# Side-chain swaps in a nanobody directed at a Mucorales YCII-related protein

The target is a YCII-related domain-containing protein from Mucorales.

Target sequence: MNALRSIQLLNRYQSRVYSTQGKNLFLVIVHDYKDKDALQRRLNAREKHLERAKQSLHSGVIQSGGPLLDSHEGGKMVGSALVVQASSEAEVHQLIKDDPYIEGKVWEKWEIYPYKLALKADKA

Starting nanobody, numbered sequentially rather than by an antibody scheme: QVQLVESGGGLVQAEGSLRLSCLVSGDILADYLLGWYRQAPGKQREFVARIAWGGLTDYADSVRGRFTISKDNSKKTLYLQMGSLQPEDTAVYYCRLDTLDTYWGQGTQVTVSS

The two are predicted to dock like this:
């Protein structure tokens, strides 16, 4: 029994697998750094970020997401909005902190809101 | 699905100019990068230029000041304006789209004669 628990704990830490257990949703609003170099840092870290996002989308940890823009006409990316499935707000904080955009100094701060889906468009 | 089709390659004299086009078809998500890469015979494919959603551009040092990347969203077309061409710019030029997945065009040959 202890060996099985140790293997499960080790797998979690080594793989940084985020569970969708508990099935709670959170809306996360992320704000980018606003300095003139922030967009270039976003580009520099983008490949690692999107690879992680693809894995998270496949696992269901991220339900949807995309950049926030300062306008629709030629707008600059100023942040991100994500719908995340996690067991707790603490897990959402850790998910954000582990993102390549934190190490890359792209994401500066974020807000987390407990969330439930009530309406969904029929165009699926 | 997503498809990329390059055009505009050809034979040009040194110091000449060409404009490459890449028609992007299909639905693409936001937060994309569109770009140009090139591959000379016997060499690895290398980055030339890219343009992000929202217009931020980046260039390889070897082409900065000579090449200009741009896009026309209404025509779903990516452009590369190449000026002051040199024989070392001879390569197959590829259009690339990066979203969650990576897409490549078939390539268009650019040959710069001395």
């Amino acid at each position: 029994m202890n060996a099985l628990r140790s293997i499960q704990l080790l797998n979690r830490y080594q793989s940084r697998v985020y569970s969708t257990q508990g099935k709670n949703l959170f809306l996360v609003i992320v704000h980018d750094y606003k300095d003139k170099d922030a967009l270039q840092r976003r580009l520099n870290a983008r490949e690692k970020h999107l690879e992680r996002a693809k894995q998270s989308l496949h696992s269901g940890v991220i339900q949807s997401g995309g950049p926030l823009l300062d306008s629709h006409e030629g707008g600059k990316m100023v942040g991100s909005a994500l719908v995340v499935q996690a067991s707790s707000e603490a897990e959402v904080h850790q998910l954000i902190k582990d993102d390549p955009y934190i190490e890359g100094k792209v994401w500066e701060k974020w807000e987390i809101y407990p969330y439930k889906l009530a309406l969904k468009a029929d165009k699926a | 699905q997503v498809q990329l089709v390059e055009s505009g390659g050809g034979l040009v004299q040194a110091e000449g100019s060409l404009r490459l086009s890449c028609l992007v078809s299909g639905d693409i998500l936001a937060d994309y990068l569109l770009g140009w890469y090139r591959q000379a015979p016997g060499k690895q494919r290398e980055f030339v230029a890219r343009i992000a959603w929202g217009g931020l551009t980046d260039y390889a040092d070897s082409v900065r000041g000579r090449f200009t990347i741009s896009k026309d969203n209404s025509k779903k077309t990516l452009y590369l304006q190449m000026g002051s061409l040199q024989p070392e710019d001879t390569a197959v030029y590829y259009c690339r789209l990066d979203t969650l997945d990576t897409y490549w065009g078939q390539g268009t040959q650019v040959t710069v004669s001395s």

All structures and outcomes here come from computed predictions, not from measurements of binding.

1. The first candidate, L56→F/D101→Q, leaves predicted binding about the same. In the binder's CDR2, L56 rests against target L39 and L43, and the larger phenylalanine also reaches Q40. In CDR3, the neutral glutamine gives up the salt bridge between D101 and target K54. A gain in packing may offset the lost charge pair, or neither may matter much. The starting design remains the parent sequence, on which the next swaps are made.

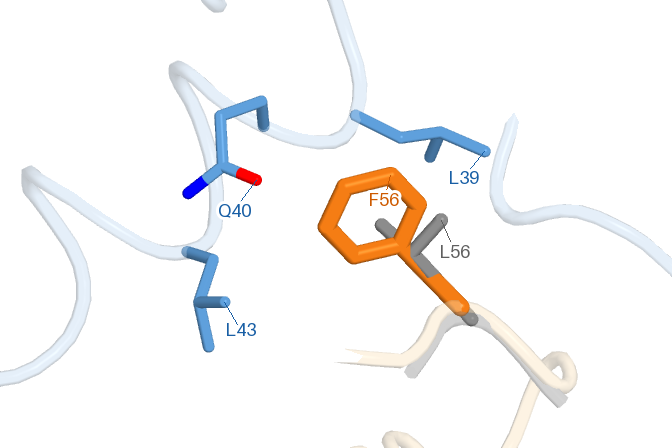
L56→F beside target L39, Q40 and L43, with the old side chain gray, the new one orange and the target's residues blue. Throughout, dashed lines are the polar contacts of just the one model drawn; some don't hold up in repeat predictions, and the text doesn't count them.

2. L33→I/T99→G is predicted to strengthen binding, and both swaps enter the parent sequence. Isoleucine in CDR1 lies against target L43 and R46, just as leucine does, while position 99 in CDR3 only grazes target R46 and L50 with either residue. The contacts therefore do not explain the gain, although a better-fitting branched side chain or a more flexible CDR3 could contribute.

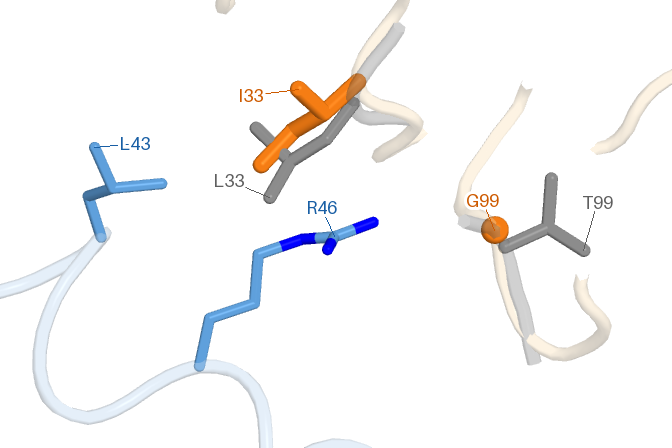
L33→I/T99→G, shown with target L43 and R46.

3. D31→R/G99→Q is a far poorer predicted binder and is set aside. In the parent sequence, D31 of CDR1 forms salt bridges with target R42 and R46, makes a backbone hydrogen bond to R46, and touches P67 and M77. The candidate cannot be placed reliably on the target. Repulsion between the new arginine and the target's arginines is a plausible cause, though the added bulk at binder position 99 may also count.

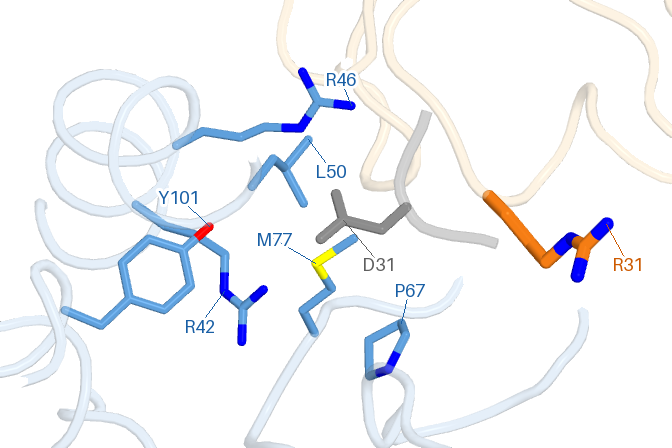
D31→R laid onto the parent's pose, near target R42, R46, P67 and M77.

4. With G54→V/G99→I, the nanobody is much less likely to bind, by the model, and both glycines stay. Binder G54 in CDR2 brushes target G75 and K76, and G99 is similarly peripheral. The model finds no dependable arrangement for the candidate. Valine and isoleucine branch close to the backbone, so either might obstruct a loop conformation that glycine allows.

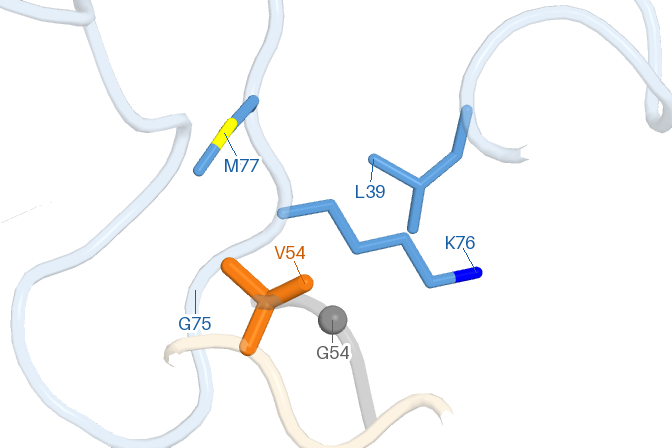
G54→V among target L39, G75, K76 and M77.

5. D31→A/I33→E is predicted to weaken binding greatly and is not kept. Alanine cannot form the aspartate's salt bridges to target R42 and R46, and glutamate puts a charge where binder I33 meets target L43 and R46. The new contacts are uncertain, but an acid at position 33 appears unable to make up for the combined loss of D31 and a hydrophobic side chain.

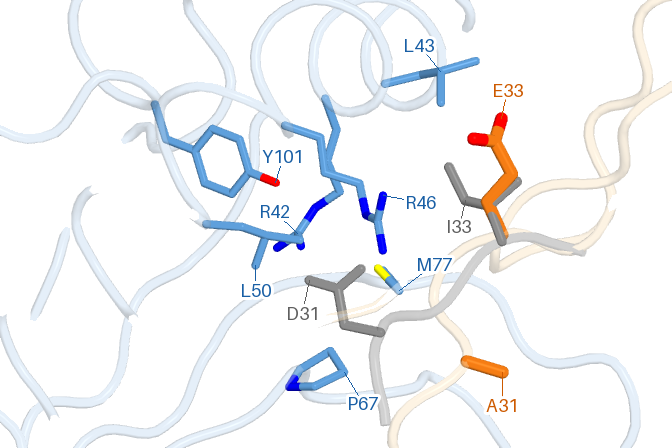
D31→A/I33→E superimposed on the parent's pose, with target R42, L43, R46 and M77.

6. L56→I/G99→K gives a poorer predicted binder, so the parent sequence stands. There, binder L56 sits against target Q40 and L43, while G99 lies at the edge of target R46 and L50. The candidate has no trustworthy bound structure. Lysine near an arginine could be unfavorable, as could the altered branching at position 56.

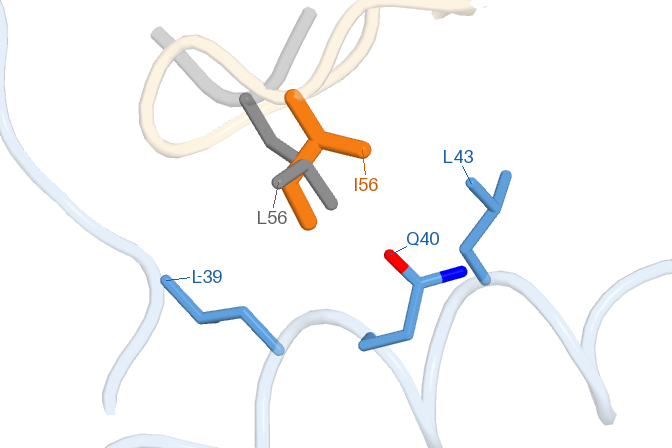
L56→I next to target L39, Q40 and L43.

7. The triple swap D31→Y/R50→M/L100→I is far less likely to bind, by the model, and is discarded. It removes the acid facing target R42 and R46, replaces a binder arginine that skims target L43, and reshapes the leucine resting on target L50 and K54. The lost charge pairing is a reasonable suspect, but with no settled geometry the effects cannot be separated.

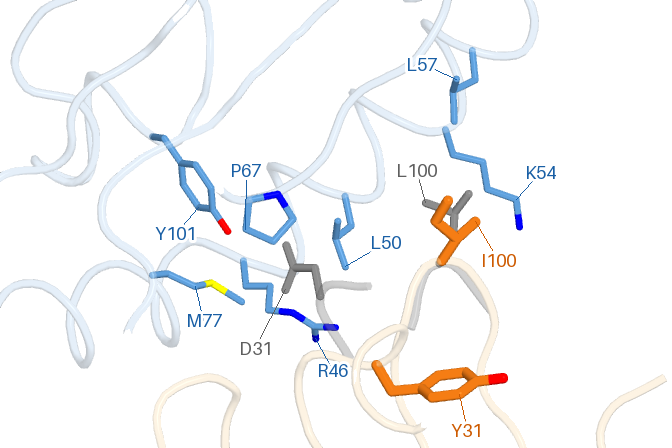
D31→Y and L100→I laid onto the parent's pose, with target R46, L50, K54 and M77.

8. Predicted binding weakens sharply with D31→N/G54→Y, and neither swap is retained. Asparagine has nearly the shape of aspartate but lacks its charge, which suggests that target R42 and R46 call for more than a polar partner. However, tyrosine also adds a large ring near target G75 and K76, and the complex is too uncertain to show which change is responsible.

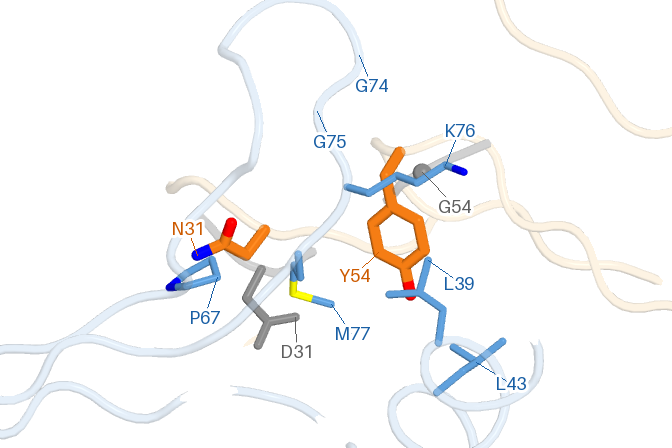
D31→N/G54→Y, shown with target P67, G75, K76 and M77.

9. G54→E/T102→K is a better predicted binder and becomes the parent sequence. Where glycine only brushes target G75 and K76, glutamate extends to lie against L39 and M77, and its charge may suit the basic surface nearby. Binder position 102 makes no lasting contact before or after, and binder D31 loses its contact with target P67. The new packing offers an explanation, although E54 is not tested alone.

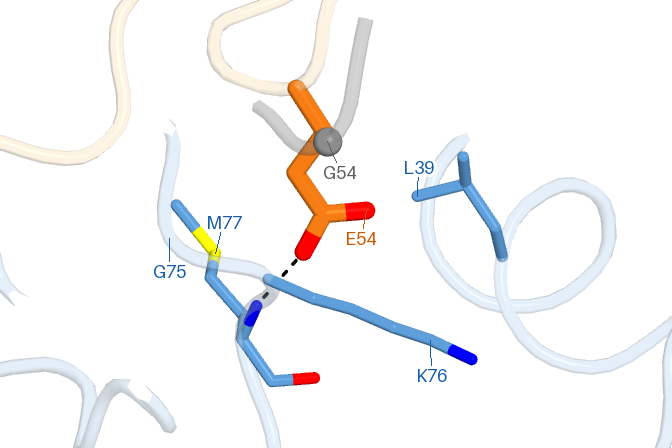
G54→E beside target L39, G75, K76 and M77.

10. L29→S/W53→V/D98→S makes binding more likely, by the model, and all three swaps are carried forward. Binder W53 covers target L69 and M77 and hydrogen-bonds to the backbone of G75, whereas valine hardly reaches R46 and M77. Binder position 98 exchanges a salt bridge and backbone hydrogen bond with target R46 for a hydrogen bond and packing with E47. Position 29 has no stable contact either way. The nanobody also shifts: its A30 leaves target P67, and its D31 gives up target M77 and the backbone bond to R46 while meeting L50. Binder R50 now lies on target L43 and hydrogen-bonds to N44. Removing the bulky ring, and an acid close to target E47, may let the binder settle away from the target's loops and onto its helical surface.

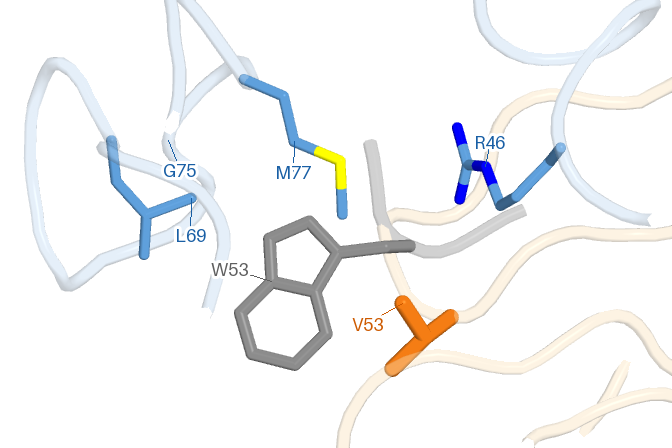
W53→V with target R46, L69, G75 and M77.

11. L56→F/S98→D is predicted to weaken binding substantially and is dropped. Phenylalanine keeps target L43 but loses L39, and aspartate trades target E47 for the earlier backbone bond to R46. The binder shifts, regaining old CDR1 contacts with target P67 and M77 but losing the hydrogen bond from its R50 to N44 and a salt bridge that its E54 makes with R46 in the parent. Since F56 also appears in the neutral first candidate, D98 is the likelier cause, though the background differs.

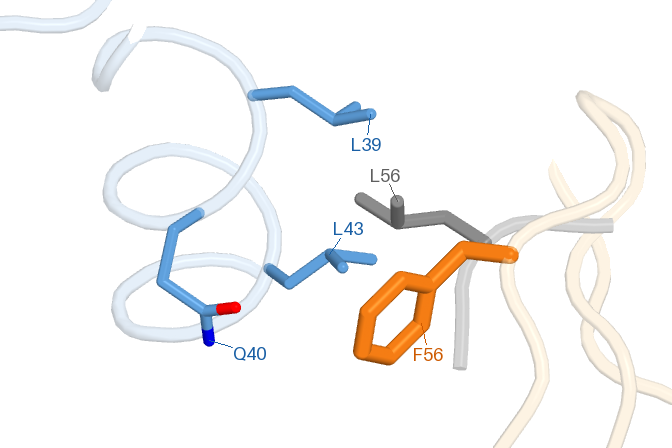
L56→F alongside target L39, Q40 and L43.

12. T57→N/R96→N/L100→F yields a much poorer predicted binder, leaving the parent sequence unchanged. Binder position 96 loses its salt bridge to target E47, and position 57 its faint contact with target Q40. Phenylalanine adds target A53 and a backbone hydrogen bond to K54. As the nanobody moves, its D31 recovers a salt bridge with target R42, but its R50 and E54 lose their bonds to N44 and R46. Together with the previous candidate, this suggests that holding target E47 helps maintain the favored orientation.

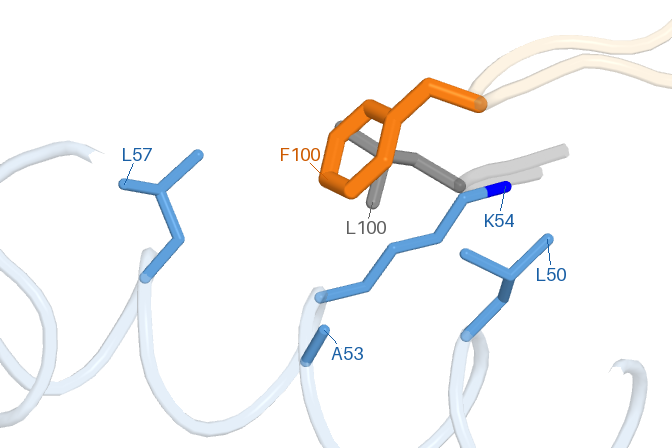
L100→F near target L50, A53, K54 and L57.

13. The model makes E54→G/K102→D far less likely to bind, and it is not adopted. In the parent sequence, binder E54 pairs with target R46 and touches M77, while binder K102, initially without a partner, now forms a salt bridge with target E51. Glycine deletes the first pairing, and aspartate would set like charges together at the second. Either could explain why no convincing complex emerges.

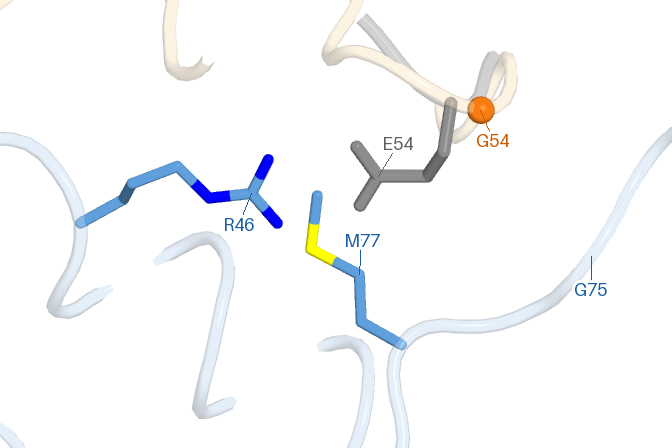
E54→G laid onto the parent's pose, with target R46, G75 and M77.

14. E54→K/L100→I is predicted to weaken binding severely and is rejected. The candidate's placement is unresolved, but lysine would bring a positive charge toward target R46, where glutamate offers a negative one. Isoleucine may also fit less well than leucine against target K54 and L57, so charge reversal need not be the whole explanation.

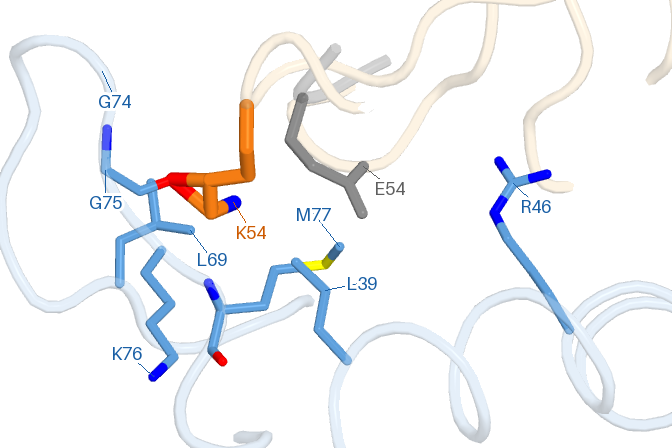
E54→K among target L39, R46, G75 and M77.

15. D31→Q/V53→L is a far poorer predicted binder, and the parent sequence is retained. Glutamine keeps contact with target L50 and adds P67, but the salt bridge to R46 disappears. Binder position 53 remains marginal with either side chain. The lost charge at position 31 is thus the more probable cause, and extra packing does not seem to replace it.

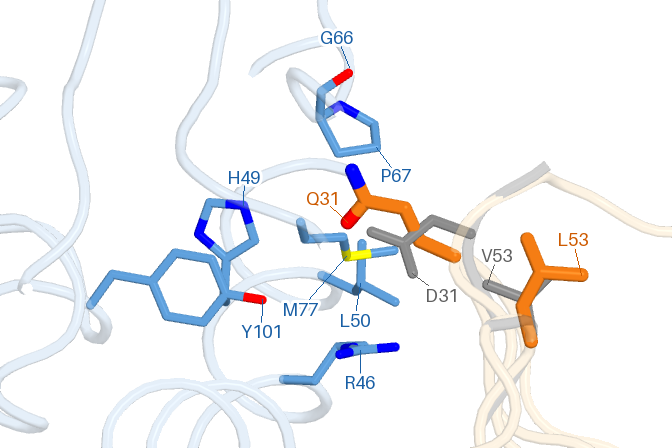
D31→Q/V53→L, shown with target R46, L50, P67 and M77.

16. D31→W/D58→Q lowers the modelled likelihood of binding and is not carried forward. Tryptophan lies against target P67 and M77, giving up L50 and the salt bridge with R46. Glutamine turns the glancing contacts of binder D58 into hydrogen bonds with target Q40 and N44 and packing against L43. Binder L56 and T57 also engage Q40, although binder R50 loses its bond to N44. The added contacts may soften the loss of D31, but Q58 is never assessed alone.

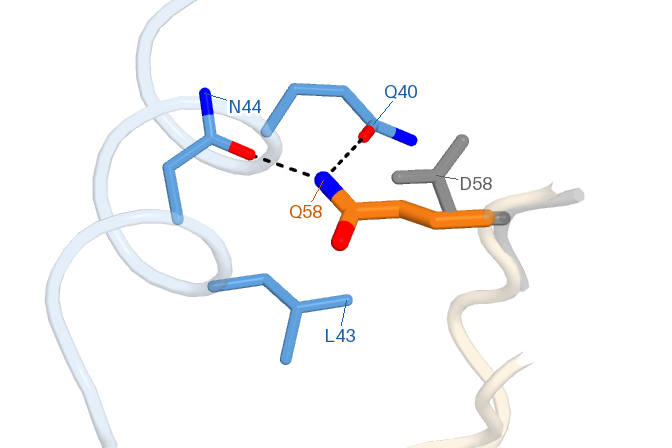
D58→Q beside target Q40, L43 and N44.

17. D31→S/L100→I is predicted to weaken binding greatly, so neither swap stays. The short, neutral serine only skirts target R46, L50 and M77 and cannot form the aspartate's salt bridge. Isoleucine keeps target K54 but no longer reaches L57. Both CDR1 and CDR3 lose contact, and both losses may contribute.

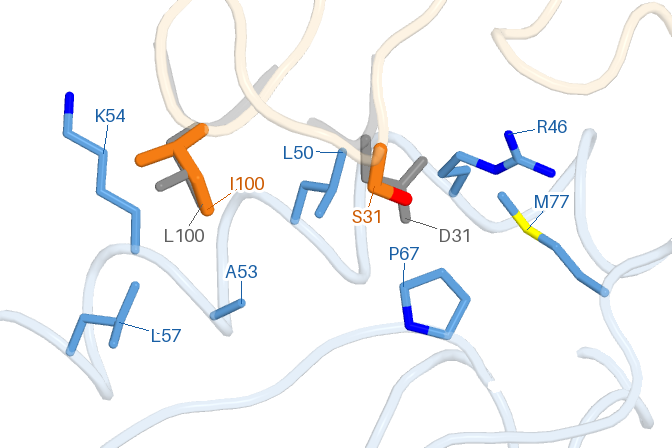
D31→S/L100→I with target R46, L50, K54 and L57.

18. D58→T/L100→F is a much poorer predicted binder and does not replace the parent sequence. Threonine remains at the fringe of target Q40 and L43. Phenylalanine spreads over target L50 and A53 as well as K54 and L57, yet binder S98 loses its hydrogen bond and packing with target E47. The larger ring may displace CDR3 enough to cost a more valuable polar contact.

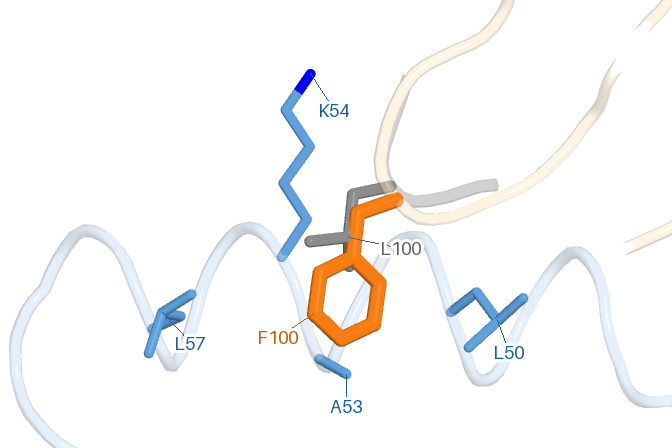
L100→F against target L50, A53, K54 and L57.

The best design overall is candidate 10, a far better predicted binder than the start, with a confidently modelled interface. It carries L29→S/L33→I/W53→V/G54→E/D98→S/T99→G/T102→K.

Final sequence: QVQLVESGGGLVQAEGSLRLSCLVSGDISADYILGWYRQAPGKQREFVARIAVEGLTDYADSVRGRFTISKDNSKKTLYLQMGSLQPEDTAVYYCRLSGLDKYWGQGTQVTVSS

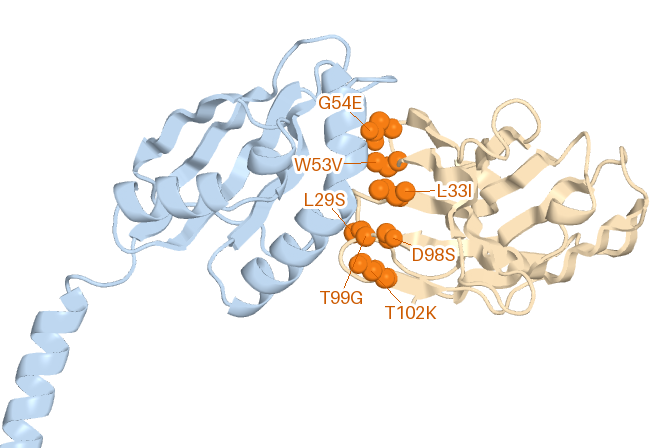
The whole final complex, with the target pale blue, the binder pale orange and the side chains that differ from the start as orange spheres.

The predictions favor a binder that matches the charges along the target's helical surface. Target R46 is best met by acids at binder positions 31 and 54; every candidate that replaces D31 fares worse, although each carries other swaps too. In CDR3, the favored arrangement has basic R96 and small, polar S98 facing target E47, and K102 facing target E51. Binder D101 pairs with target K54, but may be less important.

Around these charges, the predictions favor medium-sized aliphatic side chains: binder I33 against target L43 and R46, L56 against target L39 and L43, and L100 against target K54 and L57. Binder R50 adds a hydrogen bond to target N44, and the preferred design keeps positions 53 and 99 small. With the caution that no swap is tested singly, the predictions argue against neutral or positive residues in place of the acids facing target R46, a return to aspartate at binder position 98, isoleucine or phenylalanine at position 100, and added packing that sacrifices the polar contacts with target R46 or E47.